# Mutating a nanobody against an acyl carrier protein

The target is an acyl carrier protein from Actinomycetes: MSDDVKSEVVRMLIDVVGEDFLLDVEIGPGTTFGDDLGLESIEFVALVDRLRARYGDRVDFPAFIAGLDLDQLMNLTVGDVVDHIAAQEQAHA

The starting nanobody (VHH), numbered sequentially along its chain: QLQLVESGGGLVQAGGSMRLSCAASRNIVFYEMGWHRQAPGKQRELVAKILLIGIEYADSVKGRFTISRDNTKNTVYLQMNSLKVEDTAVYYCAAYDHLINEEYWGQGTQVTVSS

A model of the two together, with the target as the first chain:
């Protein structure tokens, strides 16, 4: 997992939900957006919008999310997103 | 400009089932998609909506109607079971973009439930 990508994803998450929301939450590669972080669907859309602004020239986030069923979305982790970004950046380097 | 086209409406007997479809002109993953209905002489009301994992139903249709989507076809469905005469209405597909506060509507499809 890329530390630079993880740091940016975590910062974008803080921008969406606020720093106080993440108090006492340790974010690791297995942290789920749904159960662990409690993100509402609108908050997740706002997060993806920030990710598209930063990485959208190399990563097709609508396609990535469209390929997931409901169970996969419920269980989507910070690590899944970070790893997807990192893999796509290597493919375009 | 997102375009929405409903299909699947028609005449059905009470107790029957019907499936509505709403085809979108582009990717719908990040739109809040919904079905609304308007019966004669009544205000338009929400029937069901879906955004990612979030799904909401009107109380009057819970347990009878199911909203779903197929992202590969850019299509949203409304499966309507155990239909009642009071479900008779024009059903509209709607999409809402929460990032820019824009909404889009289809032309509607008539559902008529006969006793």
């Amino acid at each position: 997992m890329s530390d630079d990508v993880k740091s940016e994803v975590v910062r974008m998450l803080i921008d969406v939900v606020g720093e106080d929301f993440l108090l006492d939450v340790e974010i690791g590669p297995g942290t789920t957006f749904g159960d662990d972080l409690g993100l509402e669907s609108i908050e997740f859309v706002a997060l993806v919008d920030r990710l598209r602004a930063r990485y959208g020239d190399r990563v097709d986030f609508p396609a990535f999310i469209a390929g997931l069923d409901l169970d996969q979305l419920m269980n989507l982790t910070v690590g899944d997103v970070v790893d997807h970004i990192a893999a796509q950046e290597q493919a375009h380097a | 400009q997102l375009q929405l086209v409903e299909s699947g409406g028609g005449l059905v007997q009470a107790g029957g089932s019907m499936r509505l479809s709403c085809a979108a002109s582009r990717n719908i993953v990040f739109y809040e998609m919904g079905w609304h209905r308007q019966a004669p002489g009544k205000q338009r009301e929400l029937v069901a909506k879906i955004l990612l994992i979030g799904i909401e139903y009107a109380d009057s249709v819970k347990g009878r109607f199911t909203i779903s989507r197929d992202n590969t076809k850019n299509t949203v469905y409304l499966q309507m079971n155990s239909l009642k005469v009071e479900d008779t209405a024009v059903y509209y597909c709607a999409a809402y973009d929460h990032l820019i506060n824009e909404e889009y509507w289809g032309q509607g499809t008539q559902v008529t439930v006969s006793s």

All structures and binding outcomes here come from computed predictions, not measurements.

## Step 1: p.Leu51Met

When p.Leu51Met is modeled, the complex with the target is destabilized. In the parent, meaning the best design so far, Leu51 of CDR2 rests against the target's Ser41, Ile42 and Val45, and its backbone hydrogen-bonds to that serine. The methionine variant has no reliable docked position, so its contacts are unknown. Both residues are hydrophobic, which suggests that leucine's branched shape matters.

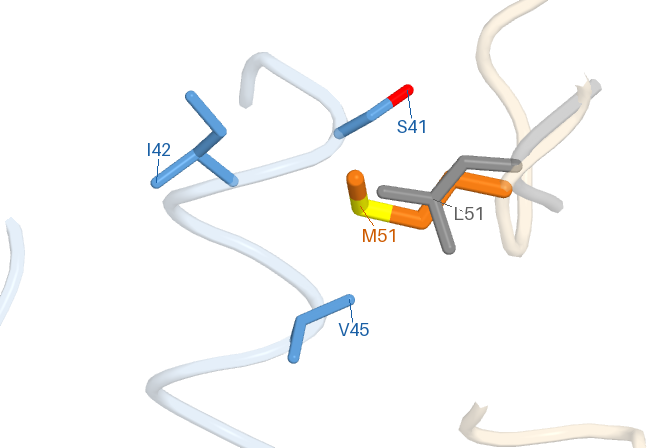
p.Leu51Met, with the old side chain in gray, the new one in orange, and target residues Ser41, Ile42 and Val45 in blue. Only one of the repeated predictions is pictured each time, with dashes for its possible hydrogen bonds; the text follows the consensus of the predictions, so the two can differ.

## Step 2: p.Leu52Ile

Relative to the parent, p.Leu52Ile is predicted to be detrimental to binding. Leu52, also in CDR2, lies against the target's Ser41 and Phe44, whereas the variant cannot be placed with confidence. Isoleucine has the same volume but branches closer to the backbone, so the likely problem is fit.

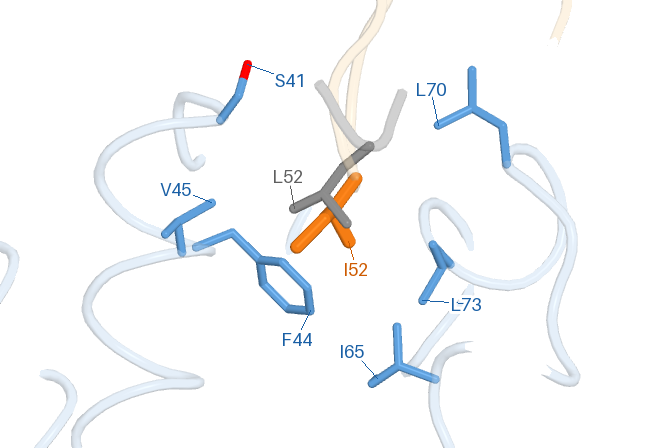
p.Leu52Ile among target residues including Ser41, Phe44 and Leu73.

## Step 3: p.Leu52Ser

Given p.Leu52Ser, the variant is expected to fall short of the parent in binding the target. No dependable arrangement of the complex emerges. Serine is small and polar, and probably cannot replace the nonpolar surface that leucine offers to the ring of target Phe44.

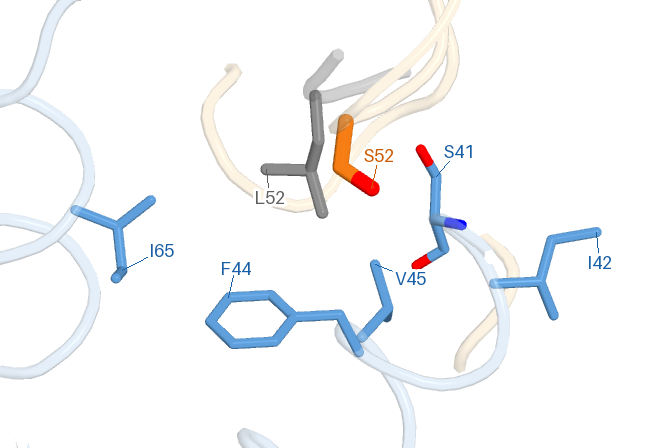
p.Leu52Ser laid onto the parent's pose, near target Ser41, Ile42 and Phe44.

## Step 4: p.Leu99Ser

Modeling p.Leu99Ser gives a less stable complex. Leu99 in CDR3 touches Val45 and Asp49, one turn apart on a target helix. A hydroxyl could in principle bond to the aspartate, but the variant's placement is too uncertain to show this. Losing hydrophobic cover over the valine is a plausible cost.

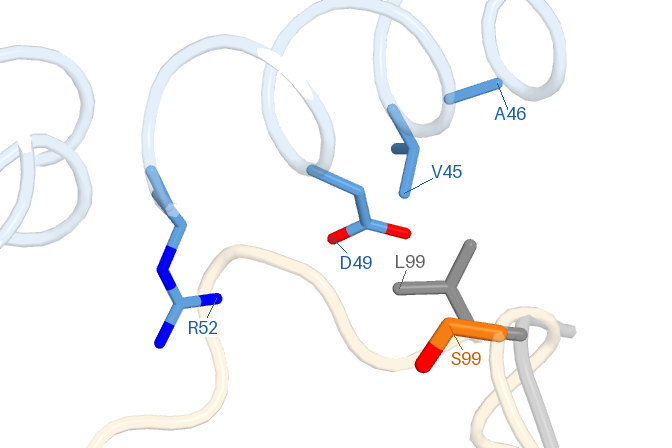
p.Leu99Ser beside target Val45, Ala46, Asp49 and Arg52.

## Step 5: p.Leu52Trp

The mutation p.Leu52Trp is predicted to harm binding. Leucine's contacts with target Ser41 and Phe44 give way to an ill-defined complex, perhaps because the indole is too bulky here. With an isomer, a smaller residue and a larger one all losing, binder position 52 appears sensitive to both size and shape.

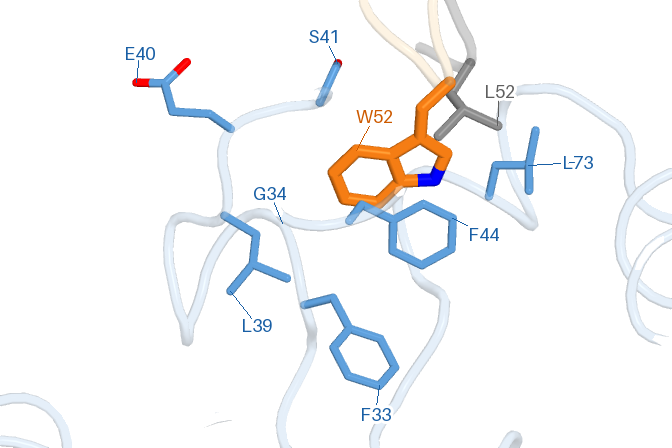
p.Leu52Trp with target residues including Leu39, Ser41, Phe44 and Leu73.

## Step 6: p.Phe30Arg

With p.Phe30Arg, the nanobody is expected to bind less well than the parent. Phe30 in CDR1 sits on a nonpolar patch formed by the target's Val45, Val48, Pro62 and Ile65. The arginine variant finds no convincing pose, possibly because burying a charge among those side chains is costly.

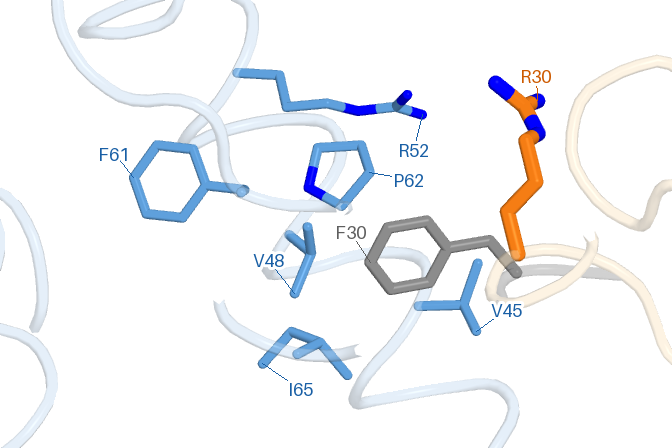
p.Phe30Arg laid onto the parent's pose, near target Val45, Val48, Pro62 and Ile65.

## Step 7: p.Phe30Glu

When p.Phe30Glu is modeled, the complex is destabilized. The ring that covers target Val45, Val48, Pro62 and Ile65 is gone, and the model leaves the glutamate's partners unresolved. Since either charge loses, the simplest inference is that this patch prefers phenylalanine's nonpolar packing.

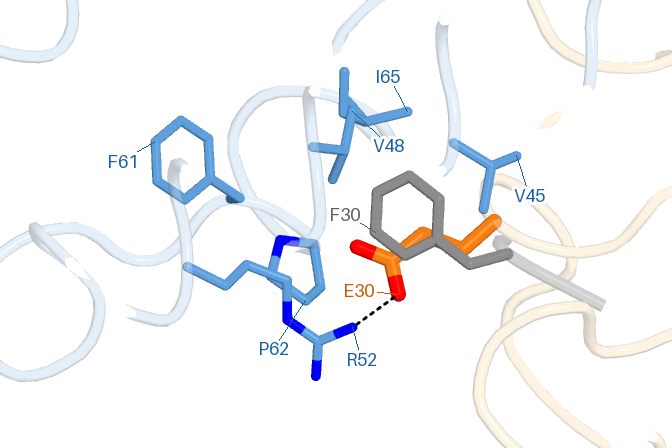
p.Phe30Glu with target Val45, Val48, Arg52, Phe61, Pro62 and Ile65.

## Step 8: p.His98Ile

Relative to the parent, p.His98Ile is expected to weaken binding. His98 in CDR3 leans on target Ile42. Another isoleucine might seem a natural partner, yet the variant does not dock reliably. Histidine's flat shape or its polarity may count for more here than added hydrophobicity.

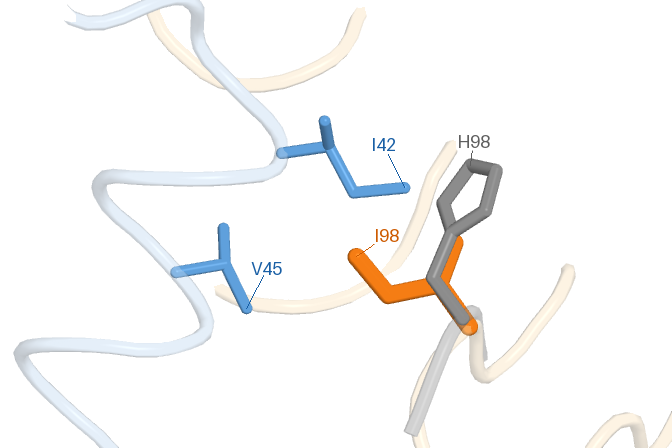
p.His98Ile next to target Ile42 and Val45.

## Step 9: p.Gly54Ser

Given p.Gly54Ser, the variant is expected to far surpass the parent in binding the target. Gly54 in CDR2 hydrogen-bonds to target Ser41 through its backbone, while Ser54 bonds to the same residue through its side chain. Nearby, binder Leu52 gains a contact with target Leu73.

Serine supplies a hydroxyl and is less flexible than glycine, so it may both anchor the loop and steady its hydrophobic neighbors. This variant becomes the parent.

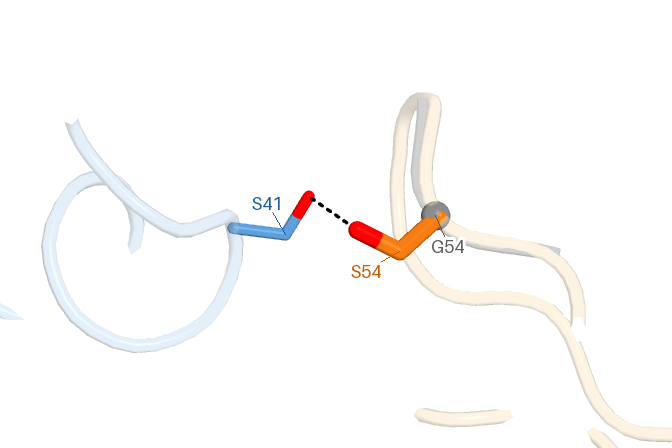
p.Gly54Ser beside target Ser41.

## Step 10: p.Leu51Thr

Modeling p.Leu51Thr strongly destabilizes the complex. The parent's leucine contacts target Ser41, Ile42 and Val45 and makes a backbone hydrogen bond to the serine, but the variant yields no trustworthy geometry. Threonine is shorter and more polar. Taken with the methionine result, this suggests that the site needs both leucine's reach and its shape.

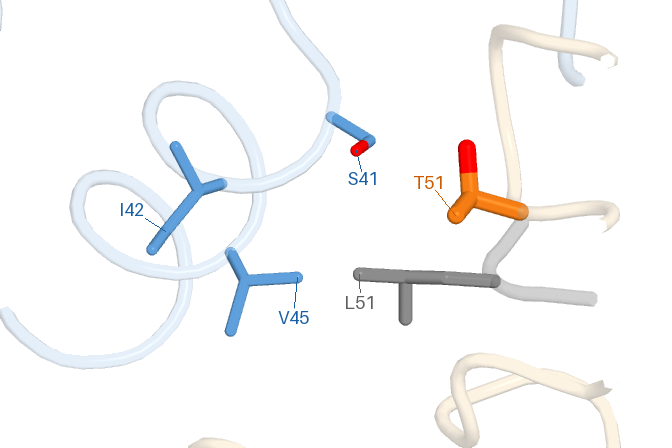
p.Leu51Thr with target Ser41, Ile42 and Val45.

## Step 11: p.Val29Tyr

The mutation p.Val29Tyr is predicted to be highly detrimental to binding. Val29 in CDR1 nestles against Ile65 and Ala66 on a target helix. With tyrosine, it is unclear how the two proteins meet. A large ring may simply not fit where the loop approaches the helix.

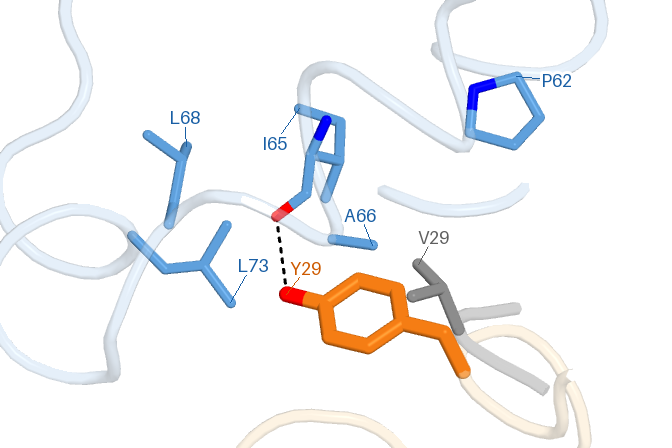
p.Val29Tyr near target residues including Pro62, Ile65 and Ala66.

## Step 12: p.His98Phe

With p.His98Phe, expected binding falls far short of the parent's. Phenylalanine touches target Ile42 just as histidine does, so the contacts do not explain the loss. Both replacements at this CDR3 position remove histidine's polar nitrogens, which hints that a flat ring alone is not enough.

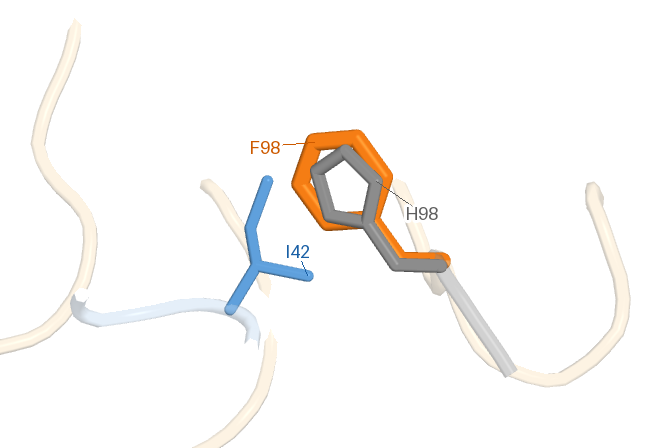
p.His98Phe next to target Ile42.

## Step 13: p.Leu99Pro

When p.Leu99Pro is modeled, the complex is stabilized. Pro99 meets the same target residues as leucine, Val45 and Asp49, so new partners at this position do not account for the gain. Proline may stiffen CDR3 in a useful conformation while keeping the nonpolar surface that serine lacks. The mutation joins p.Gly54Ser in the new parent.

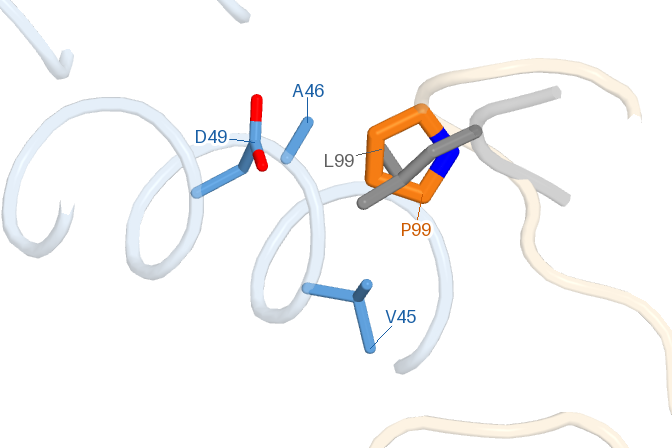
p.Leu99Pro beside target Val45, Ala46 and Asp49.

## Step 14: p.Phe30Trp

Relative to the parent, p.Phe30Trp is predicted to impair binding severely. In this parent, binder Phe30 contacts target Phe61 as well as Val45, Val48, Pro62 and Ile65. Tryptophan is also aromatic, yet the model cannot settle on a binding mode. The patch probably suits a single ring better than a fused pair.

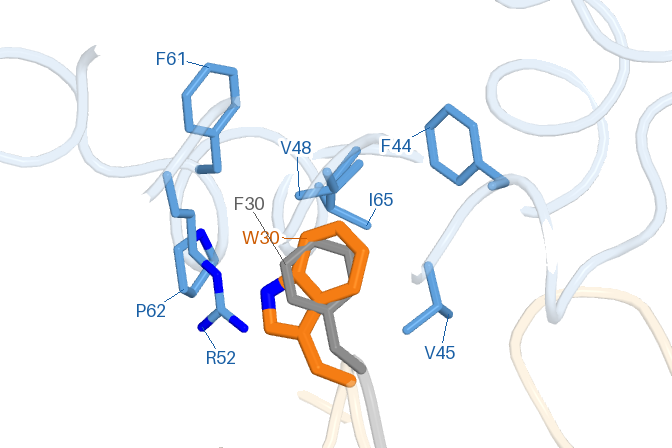
p.Phe30Trp among target residues including Val45, Val48, Phe61, Pro62 and Ile65.

## Step 15: p.Ile53Trp

Given p.Ile53Trp, the variant is expected to roughly equal the parent in binding. Ile53 in CDR2 lies against the target's Leu70, Leu73 and Met74. Tryptophan gives up the first of these, keeps the others, and reaches target Gly34, Leu39, Glu40, Ser41 and Phe44. It hydrogen-bonds to the backbone of target Leu39, and both its backbone and its side chain bond to target Ser41.

Elsewhere, binder Ser54 adds a backbone hydrogen bond to target Ser41, and binder Val29 trades target Pro62 for Ala66. The wider footprint brings no clear benefit, perhaps because accommodating the indole costs as much as it returns. The parent keeps Ile53.

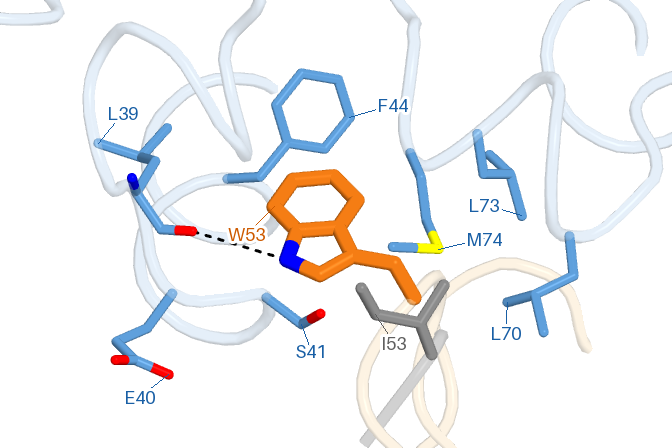
p.Ile53Trp with target Leu39, Glu40, Ser41, Phe44, Leu70, Leu73 and Met74.

## Step 16: p.Pro99Tyr

Modeling p.Pro99Tyr leaves the complex much less stable. Proline's contacts with target Val45 and Asp49 have no clear counterpart, since the variant's position is uncertain. Tyrosine removes the backbone constraint and adds a bulky ring, and either change could disturb how CDR3 meets the helix.

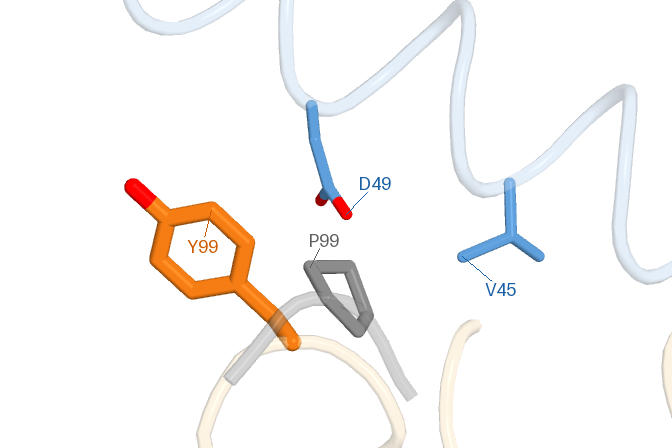
p.Pro99Tyr beside target Val45 and Asp49.

## Step 17: p.Phe30Asp

The mutation p.Phe30Asp is predicted to be detrimental to binding. Asp30 forms a salt bridge with target Arg52 but loses the ring's contacts with target Val45, Val48, Phe61, Pro62 and Ile65. Binder Asn27 gains a hydrogen bond to the backbone of target Pro62, and binder Val29 picks up target Ala66. These additions apparently do not repay the lost hydrophobic packing, and Phe30 stays.

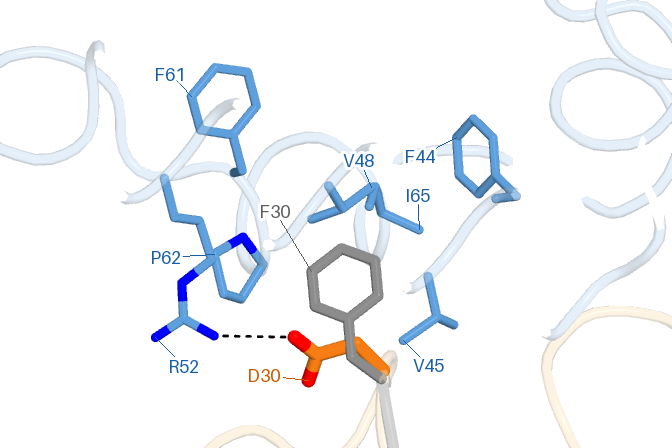
p.Phe30Asp with target residues including Val48, Arg52, Phe61 and Pro62.

## The best design and what the predictions favor

The best design carries p.Gly54Ser/p.Leu99Pro: QLQLVESGGGLVQAGGSMRLSCAASRNIVFYEMGWHRQAPGKQRELVAKILLISIEYADSVKGRFTISRDNTKNTVYLQMNSLKVEDTAVYYCAAYDHPINEEYWGQGTQVTVSS

It is predicted to bind far better than the starting nanobody, with moderate confidence in the modeled interface.

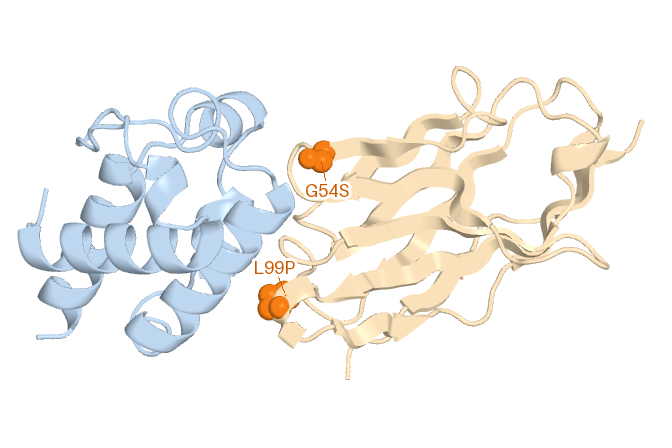
The whole final complex, with the target in pale blue, the binder in pale orange, and the p.Gly54Ser/p.Leu99Pro side chains as orange spheres.

The predictions favor closely fitted nonpolar side chains over the target's helices, together with hydrogen bonds to its Ser41. In CDR1, that means phenylalanine at position 30 for the patch spanning target Val45, Val48, Phe61, Pro62 and Ile65, with a compact valine at 29. Binder Asn27 and framework Asn71 also touch target Pro62 and Ala66, respectively, though their importance is untested.

In CDR2, leucines are preferred at 51 and 52, covering the target around Ile42, Phe44 and Val45. The backbone of binder Leu51 and the hydroxyl of Ser54 engage target Ser41. Binder position 53, facing target Leu73 and Met74, accepts isoleucine or tryptophan about equally. In CDR3, the models prefer histidine at 98 against target Ile42, and a compact, rigid proline at 99 against target Val45 and Asp49.

On the binder, the predictions argue against charge at 30, larger aromatics at 29, 30, 52 or 99, small polar residues at 51, 52 or 99, and purely hydrophobic replacements at 98. Even conservative swaps of the CDR2 leucines fare poorly, and an added salt bridge or a broader footprint does not by itself improve predicted binding.